The target is an archaeal YgiT-type zinc finger domain-containing protein, and the sequence used here may be just one domain of it.

Target sequence: MKIGTCPICGGKTKEDVVEIKETLNGELYIIKGVQAEVCLQCGERMYSEDELRKIESVRKNILRRMIKPIEVRQVNVVGI

The binder is a nanobody of 118 residues, with this starting sequence: QVQLQESGGGLVQAGGSLRLSCAASGSIGGIIAMGWYRQAPGKEREFVAAISDSGRTVYADSVKGRFTISRDNAKNTVYLQMNSLKPEDTAVYYCAVYLSAYGRTFYWGQGTQVTVSS

Predicted structure:
Amino acid sequence: MKIGTCPICGGKTKEDVVEIKETLNGELYIIKGVQAEVCLQCGERMYSEDELRKIESVRKNILRRMIKPIEVRQVNVVGI
Amino acid sequence: QVQLQESGGGLVQAGGSLRLSCAASGSIGGIIAMGWYRQAPGKEREFVAAISDSGRTVYADSVKGRFTISRDNAKNTVYLQMNSLKPEDTAVYYCAVYLSAYGRTFYWGQGTQVTVSS
């Protein structure tokens, strides 16, 4: 899937591998290795239908507690 | 599932006009933008025009002043009015829909042929 030009701002896009940060059941997850087309001008990330299906499958497995993290990270939580 | 139905392509003489339509149906939660891309034989697909859910438009430089994009929100339909057509506008025109459902996903139509004879 190659878009080339962003339908929001008219900027150039490029194919990239990105991370998605999700909060699911009060826990933060990072989904790595996601294919996207990214606008170089406005930063909009665009996914193919096939990639979206992979993302949703991962989300479902997280919610069902059927996924083993490849890495666990500590997260700093700070107040104002 | 998203379905895109394109219409309005055809053969036209240079200087003529055509109006393309594309209706989106199915699981189309929130449409962020609709638009048109085109691909001529032996060339990469290129952007033509898009219109956002707020009505903001974006045009490729090659079509500014000649093409007008519009939409009917009630019908989830985008239109491309193509005036002053040139032989270099000859291409397969693809409807594209950018949705907020399913995490900002881009969908393509099957394309409609536009041929501009000199």

The site on the target takes in the loop from Met1 to Gly10, strand residues Ile20, Glu22 and Glu44 to Tyr47, and a helical face bearing Glu49, Leu52, Ile55 and Arg59. Numbering is sequential along each chain, rather than by an antibody scheme. All structures and outcomes here come from computation, not from binding measurements. Mutations are made in the binder, and each mutant is built on and compared with the incumbent, the best design so far.

The first mutant combines Ile32 to Val in CDR1 with Tyr98 to Gly in CDR3. Ile32 only grazes target Ile8, while Tyr98 lies against target Pro7, Ile8, Glu44 and Met46 and hydrogen-bonds to Glu44 and the Arg45 backbone. Predicted affinity is lower. The complex cannot be modelled with confidence, so there are no new contacts to read, but stripping such a well-connected side chain from position 98 is the likelier cause.

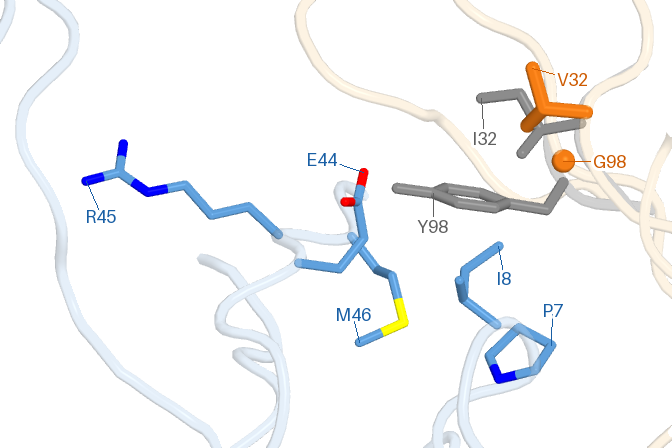
Tyr98 to Gly and Ile32 to Val near target Pro7, Ile8 and Met46, with old side chains in gray, new ones in orange and target residues in blue. Only one of the repeated predictions is pictured each time, with dashes for its possible hydrogen bonds; only those that persist from model to model count as bonds in the text.

The next mutant pairs Ile32 to Leu, beside target Ile8, with Tyr102 to Pro, at a CDR3 position resting on target Leu52. It outperforms in silico and becomes the incumbent. Leu32 brushes target Ile8 and Glu44, and Pro102 keeps the Leu52 contact. Such small differences do not explain the gain.

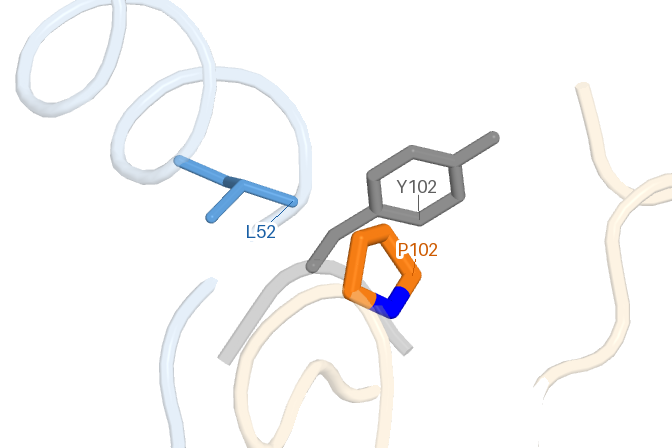
Tyr102 to Pro beside target Leu52.

Leu32 to Trp and Tyr98 to Trp enlarge both the residue skimming target Ile8 and the one covering Pro7, Ile8, Glu44 and Met46. The pair is predicted to be tolerated, with no real gain, and the incumbent stays. Trp32 takes over those four target residues, while Trp98 meets Ile3, Pro7 and Met46 without the tyrosine's hydrogen bonds. The two rings seem to share out much the same surface.

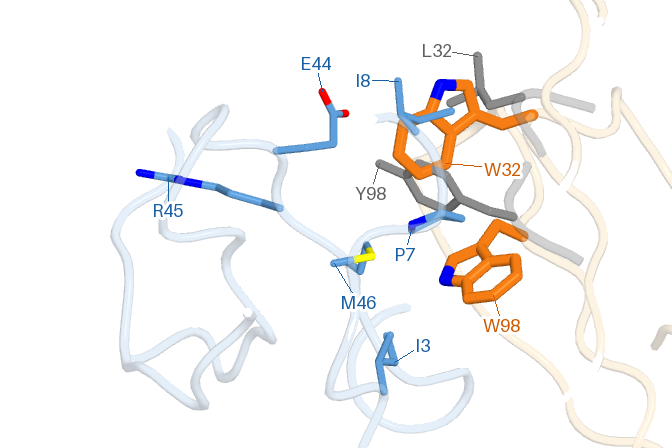
Tyr98 to Trp and Leu32 to Trp with target Ile3, Pro7, Ile8, Glu44 and Met46.

At the same two positions, Leu32 to His replaces the light contact with target Ile8, and Tyr98 to Ala removes the ring from Pro7, Ile8 and Met46. This mutant is expected to be a weaker binder. His32 settles against Ile8, but Ala98 scarcely reaches Pro7. As with glycine, the likely problem is a hydrophobic patch left uncovered.

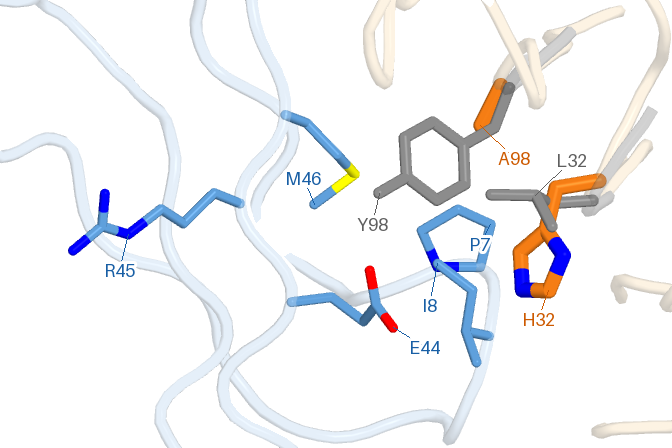
Tyr98 to Ala and Leu32 to His near target Pro7, Ile8, Glu44 and Met46.

Gly103 to Leu adds a side chain where CDR3 makes only faint contact with target Tyr47 and Leu52. The mutation is predicted to be advantageous and is carried forward. Leu103 nestles against target Tyr47, Leu52 and Ile55. As the only change, it earns the credit, probably by burying nonpolar surface between strand and helix that glycine leaves open.

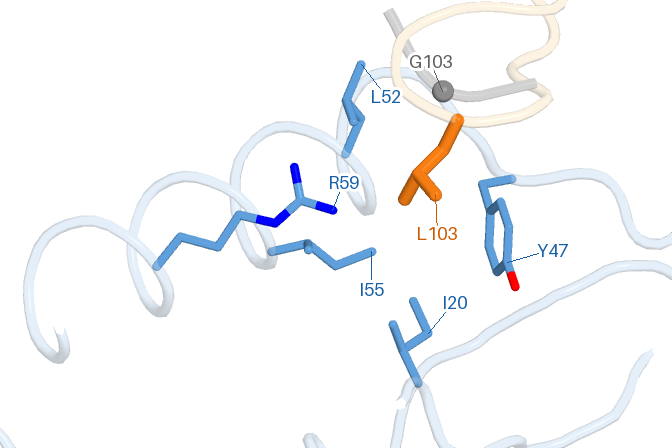
Gly103 to Leu among target Ile20, Tyr47, Leu52, Ile55 and Arg59.

Tyr98 to Leu comes together with Pro102 back to Tyr. Tyr98 covers target Pro7, Ile8 and Met46 and hydrogen-bonds to target Glu44, and Pro102 sits on Leu52. The mutant is superior by the score and takes over as incumbent. Leu98 keeps the three hydrophobic contacts, and Tyr102 hydrogen-bonds to the backbone of target Lys21. Binder Leu32 also closes on target Ile8, and Leu103 reaches Ile20. The two mutations cannot be separated, but the hydrogen bond from position 98 appears dispensable.

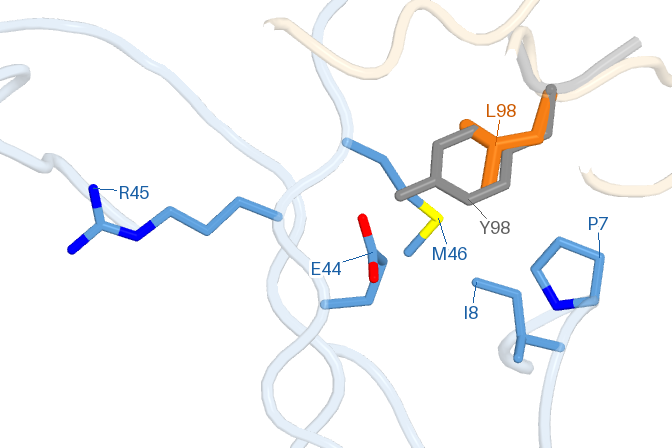
Tyr98 to Leu facing target Pro7, Ile8, Glu44 and Met46.

Leu98 to Ile reshapes the side chain on target Pro7, Ile8 and Met46, and Leu103 to Ala shortens the one on Ile20, Tyr47, Leu52 and Ile55. Predicted affinity is far lower. Ile98 loses Ile8, and Ala103 retains only Tyr47. Binder Tyr102 trades its Lys21 bond for contacts with target Glu22 and Arg59. Given the earlier gain from Leu103, its removal probably accounts for some of the drop, though the branching of isoleucine may also fit poorly.

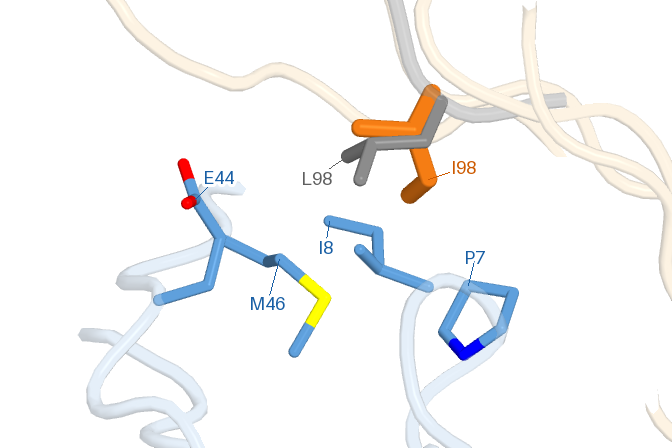
Leu98 to Ile with target Pro7, Ile8, Glu44 and Met46.

Arg104 to Tyr and Thr105 to Trp put aromatic rings at adjacent CDR3 positions. Arg104 forms a salt bridge with target Glu44 and a backbone-to-backbone hydrogen bond with Tyr47, and Thr105 leans on Leu52. This mutant underperforms in silico. The backbone bond survives and the rings touch Glu44 and Leu52 respectively, but the salt bridge is gone and binder Leu103 slips off target Ile20 and Ile55. The added bulk may be pushing the loop out of place.

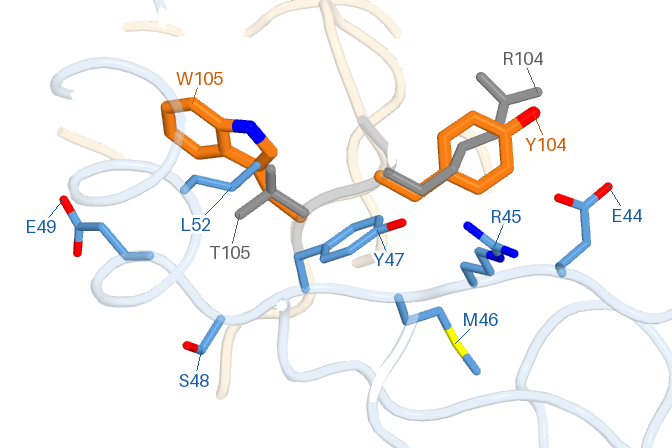
Arg104 to Tyr and Thr105 to Trp along target Glu44 to Glu49 and Leu52.

Arg104 to Thr again changes the salt-bridge partner of target Glu44, this time with Tyr107 to Met, at a CDR3 position lying on target Glu49. Predicted affinity is essentially unchanged, and neither mutation is kept. Thr104 hydrogen-bonds to Glu44 and preserves the backbone bond to Tyr47, while Met107 still meets Glu49. A small hydroxyl side chain can apparently stand in for the charged one.

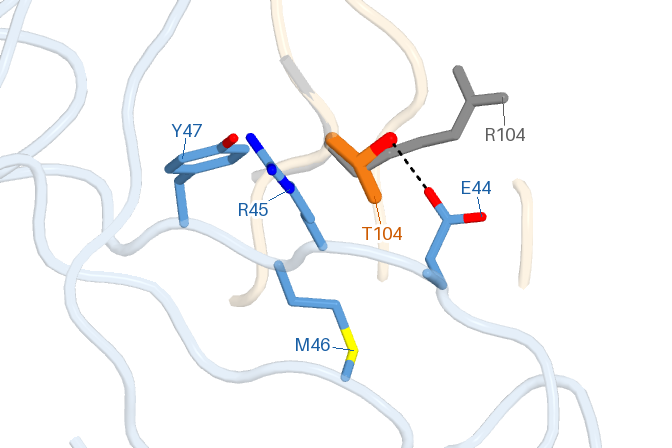
Arg104 to Thr beside target Glu44, Arg45, Met46 and Tyr47.

Val58 to Ile extends a CDR2 residue that touches target Cys9, and Leu98 to Lys brings a charge to the position over Pro7, Ile8 and Met46. The combination is predicted to be highly damaging. Ile58 adds a contact with target Gly10. Lys98 forms a salt bridge with target Glu44 but leaves Pro7 and Ile8, and binder Leu103 loses target Ile20 and Tyr47. The new ion pair seems a poor exchange for hydrophobic packing.

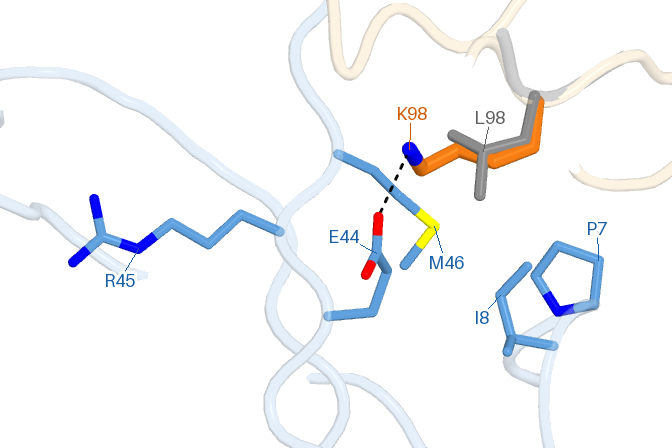
Leu98 to Lys near target Pro7, Ile8, Glu44 and Met46.

Leu32 to Ile, against target Ile8, is paired with Phe106 to Trp in CDR3. Phe106 sits among target Met1, Ile3, Pro7 and Met46, its backbone bonded to that of Tyr47. By the score, the mutant is inferior. Ile32 stays on Ile8. Trp106 keeps the backbone bond and gains a hydrogen bond to target Glu37, but gives up Met1 and Ile3, while binder Leu98 loses Pro7. The larger ring probably fits this hollow less well.

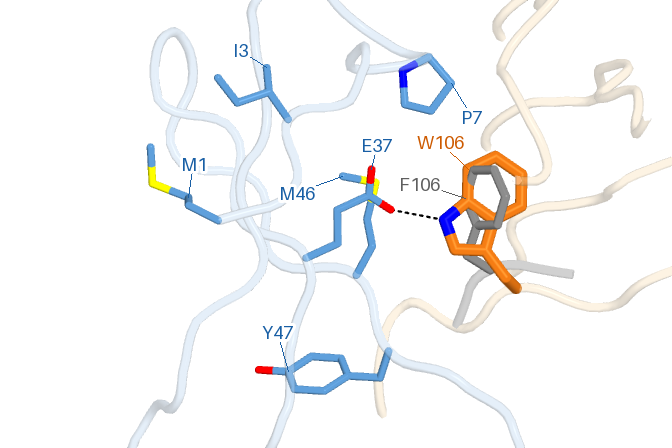
Phe106 to Trp among target Met1, Ile3, Pro7, Glu37, Met46 and Tyr47.

Ala33 to Ile enlarges a CDR1 residue on target Pro7, and Val58 to Ser shrinks the one on Cys9. The mutant performs on a par with the incumbent in silico and is set aside. Ile33 reaches both Pro7 and Ile8, but binder Ala50 and Leu98 lose their hold on Pro7, and Ser58 has no lasting contact. Gains and losses may simply cancel.

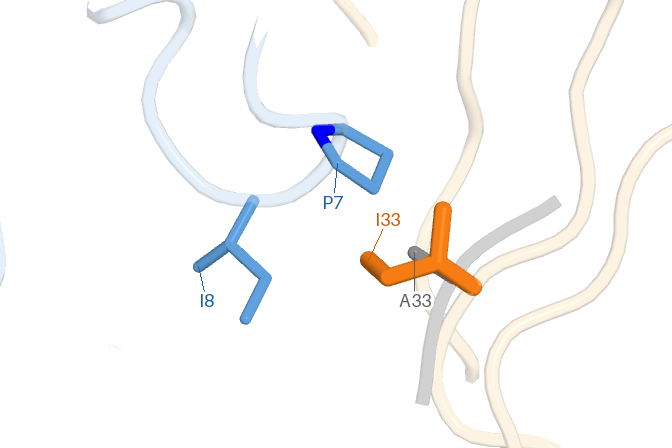
Ala33 to Ile beside target Pro7 and Ile8.

Ser52 to Thr adds a methyl group to a CDR2 residue with no consistent target contact, and Thr105 to Ala trims the residue on target Leu52. The mutant is expected to be a stronger binder, making it the new incumbent. Thr52 now presses on target Ile8, while Ala105 only brushes Tyr47 and Leu52. Extra cover for Ile8 or less crowding in CDR3 could be responsible, and neither mutation is tested alone.

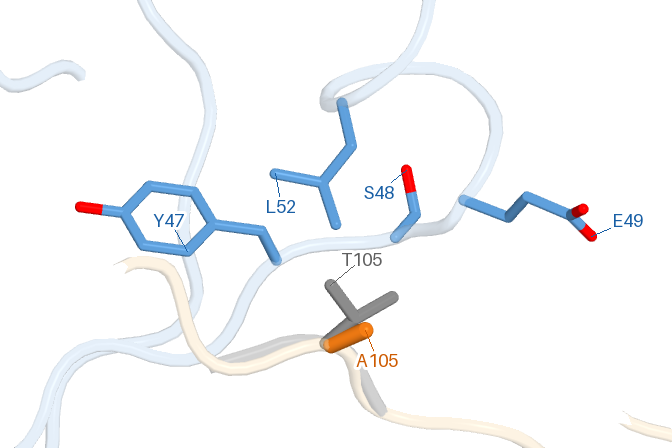
Thr105 to Ala near target Tyr47, Ser48, Glu49 and Leu52.

Arg56 to Lys and Val58 to Asn both fall in CDR2, where Arg56 hydrogen-bonds to the backbone of target Ile8 and Val58 touches Cys9. The score barely moves, so the incumbent stands. Lys56 skims Ile8 and Cys9 without the hydrogen bond, and Asn58 shifts to Gly10. This edge of the interface appears permissive.

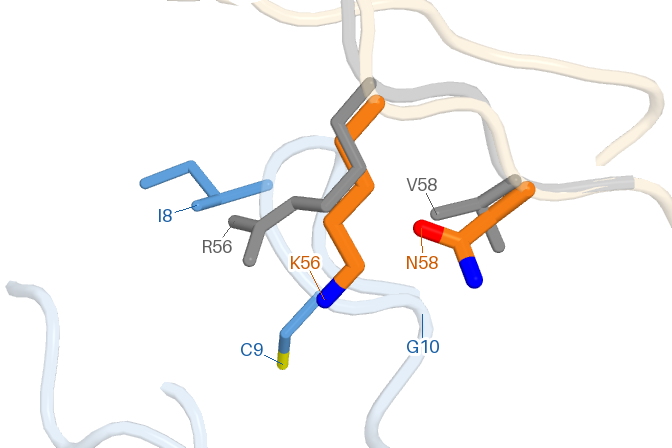
Val58 to Asn and Arg56 to Lys by target Ile8, Cys9 and Gly10.

Arg104 to Ser and Tyr107 to Ile revisit the salt bridge to target Glu44 and the contact with Glu49. Both are predicted to be tolerated together, though they bring no benefit and are dropped. Like threonine, Ser104 hydrogen-bonds to Glu44 and keeps the backbone bond to Tyr47, and Ile107 remains on Glu49. Neither the charge at 104 nor the ring at 107 looks essential.

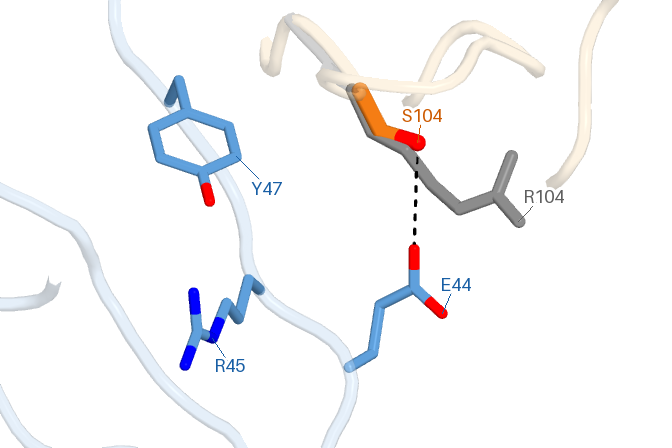
Arg104 to Ser with target Glu44, Arg45 and Tyr47.

Arg56 to Lys is then made alone, replacing the side chain bonded to the backbone of target Ile8. Predicted affinity stays about level, and arginine is retained. Lys56 again makes only glancing contact with Ile8 and Cys9, which suggests that the hydrogen bond contributes little.

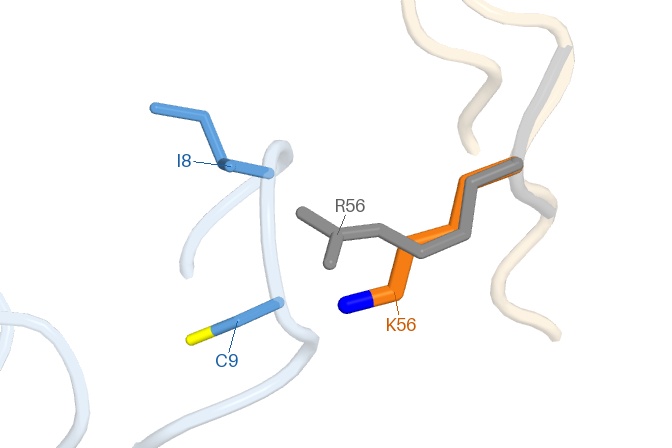
Arg56 to Lys beside target Ile8 and Cys9.

Gly29 to Ser alters a CDR1 position with no stable target contact, and Phe106 to Leu removes the ring from target Met1, Ile3, Pro7 and Met46. This mutant is expected to be a much weaker binder. The nanobody docks differently, with Ser29 hydrogen-bonding to target Glu22 and touching Arg59. Leu106 merely grazes Glu49 and Leu52, and its backbone bond to Tyr47 is lost. Phe106 probably anchors the original pose, although Ser29 may contribute to the shift.

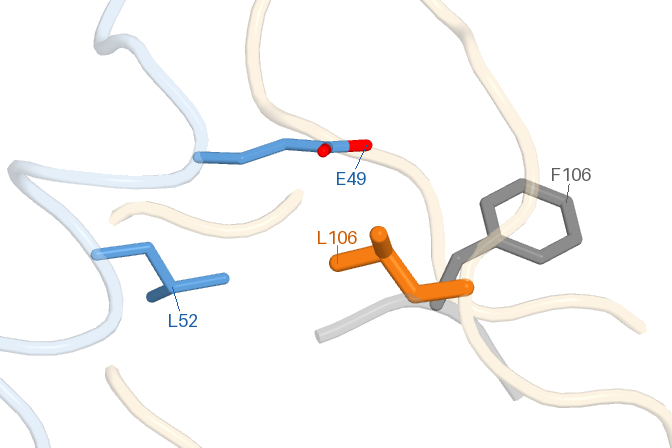
Phe106 to Leu near target Glu49 and Leu52, with the old binder overlaid on the new pose.

The best design overall carries Ile32 to Leu, Ser52 to Thr, Tyr98 to Leu, Gly103 to Leu and Thr105 to Ala. Its interface is modelled with confidence, and its predicted affinity is far higher than that of the starting design.

Final sequence: QVQLQESGGGLVQAGGSLRLSCAASGSIGGILAMGWYRQAPGKEREFVAAITDSGRTVYADSVKGRFTISRDNAKNTVYLQMNSLKPEDTAVYYCAVLLSAYLRAFYWGQGTQVTVSS

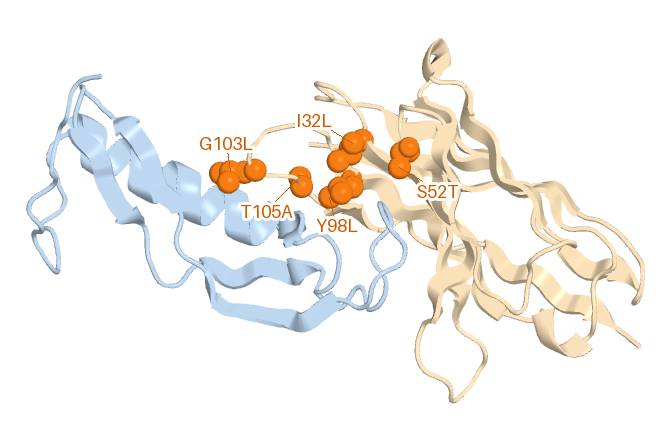
The final complex, with the target in pale blue, the binder in pale orange and side chains that differ from the start as orange spheres.

The predictions favor a binder that covers two hydrophobic patches on this target. The first, formed by target Ile3, Pro7, Ile8 and Met46, suits phenylalanine at binder position 106 and leucine at 98, with Leu32 and Thr52 around Ile8. The second, formed by target Ile20, Tyr47, Leu52 and Ile55, suits leucine at 103, the only gain traced to a single mutation. Between them, the backbones of binder residues 104 and 106 pair with target Tyr47. Target Glu44 accepts arginine or a small hydroxyl side chain at 104, and positions 56, 58 and 107 allow some variety. In the framework, Tyr37, Phe47 and Trp108 meet target Ile3 and Thr5, and binder Glu44 pairs with target Lys2, though none of these is varied.

The predictions disfavor mutants with a tiny or charged residue at 98, isoleucine there combined with alanine at 103, large rings at both 104 and 105, or tryptophan or leucine at 106. Each of these comes from a double mutant, so individual blame is inferred, but new polar contacts repeatedly fail to make up for lost hydrophobic packing.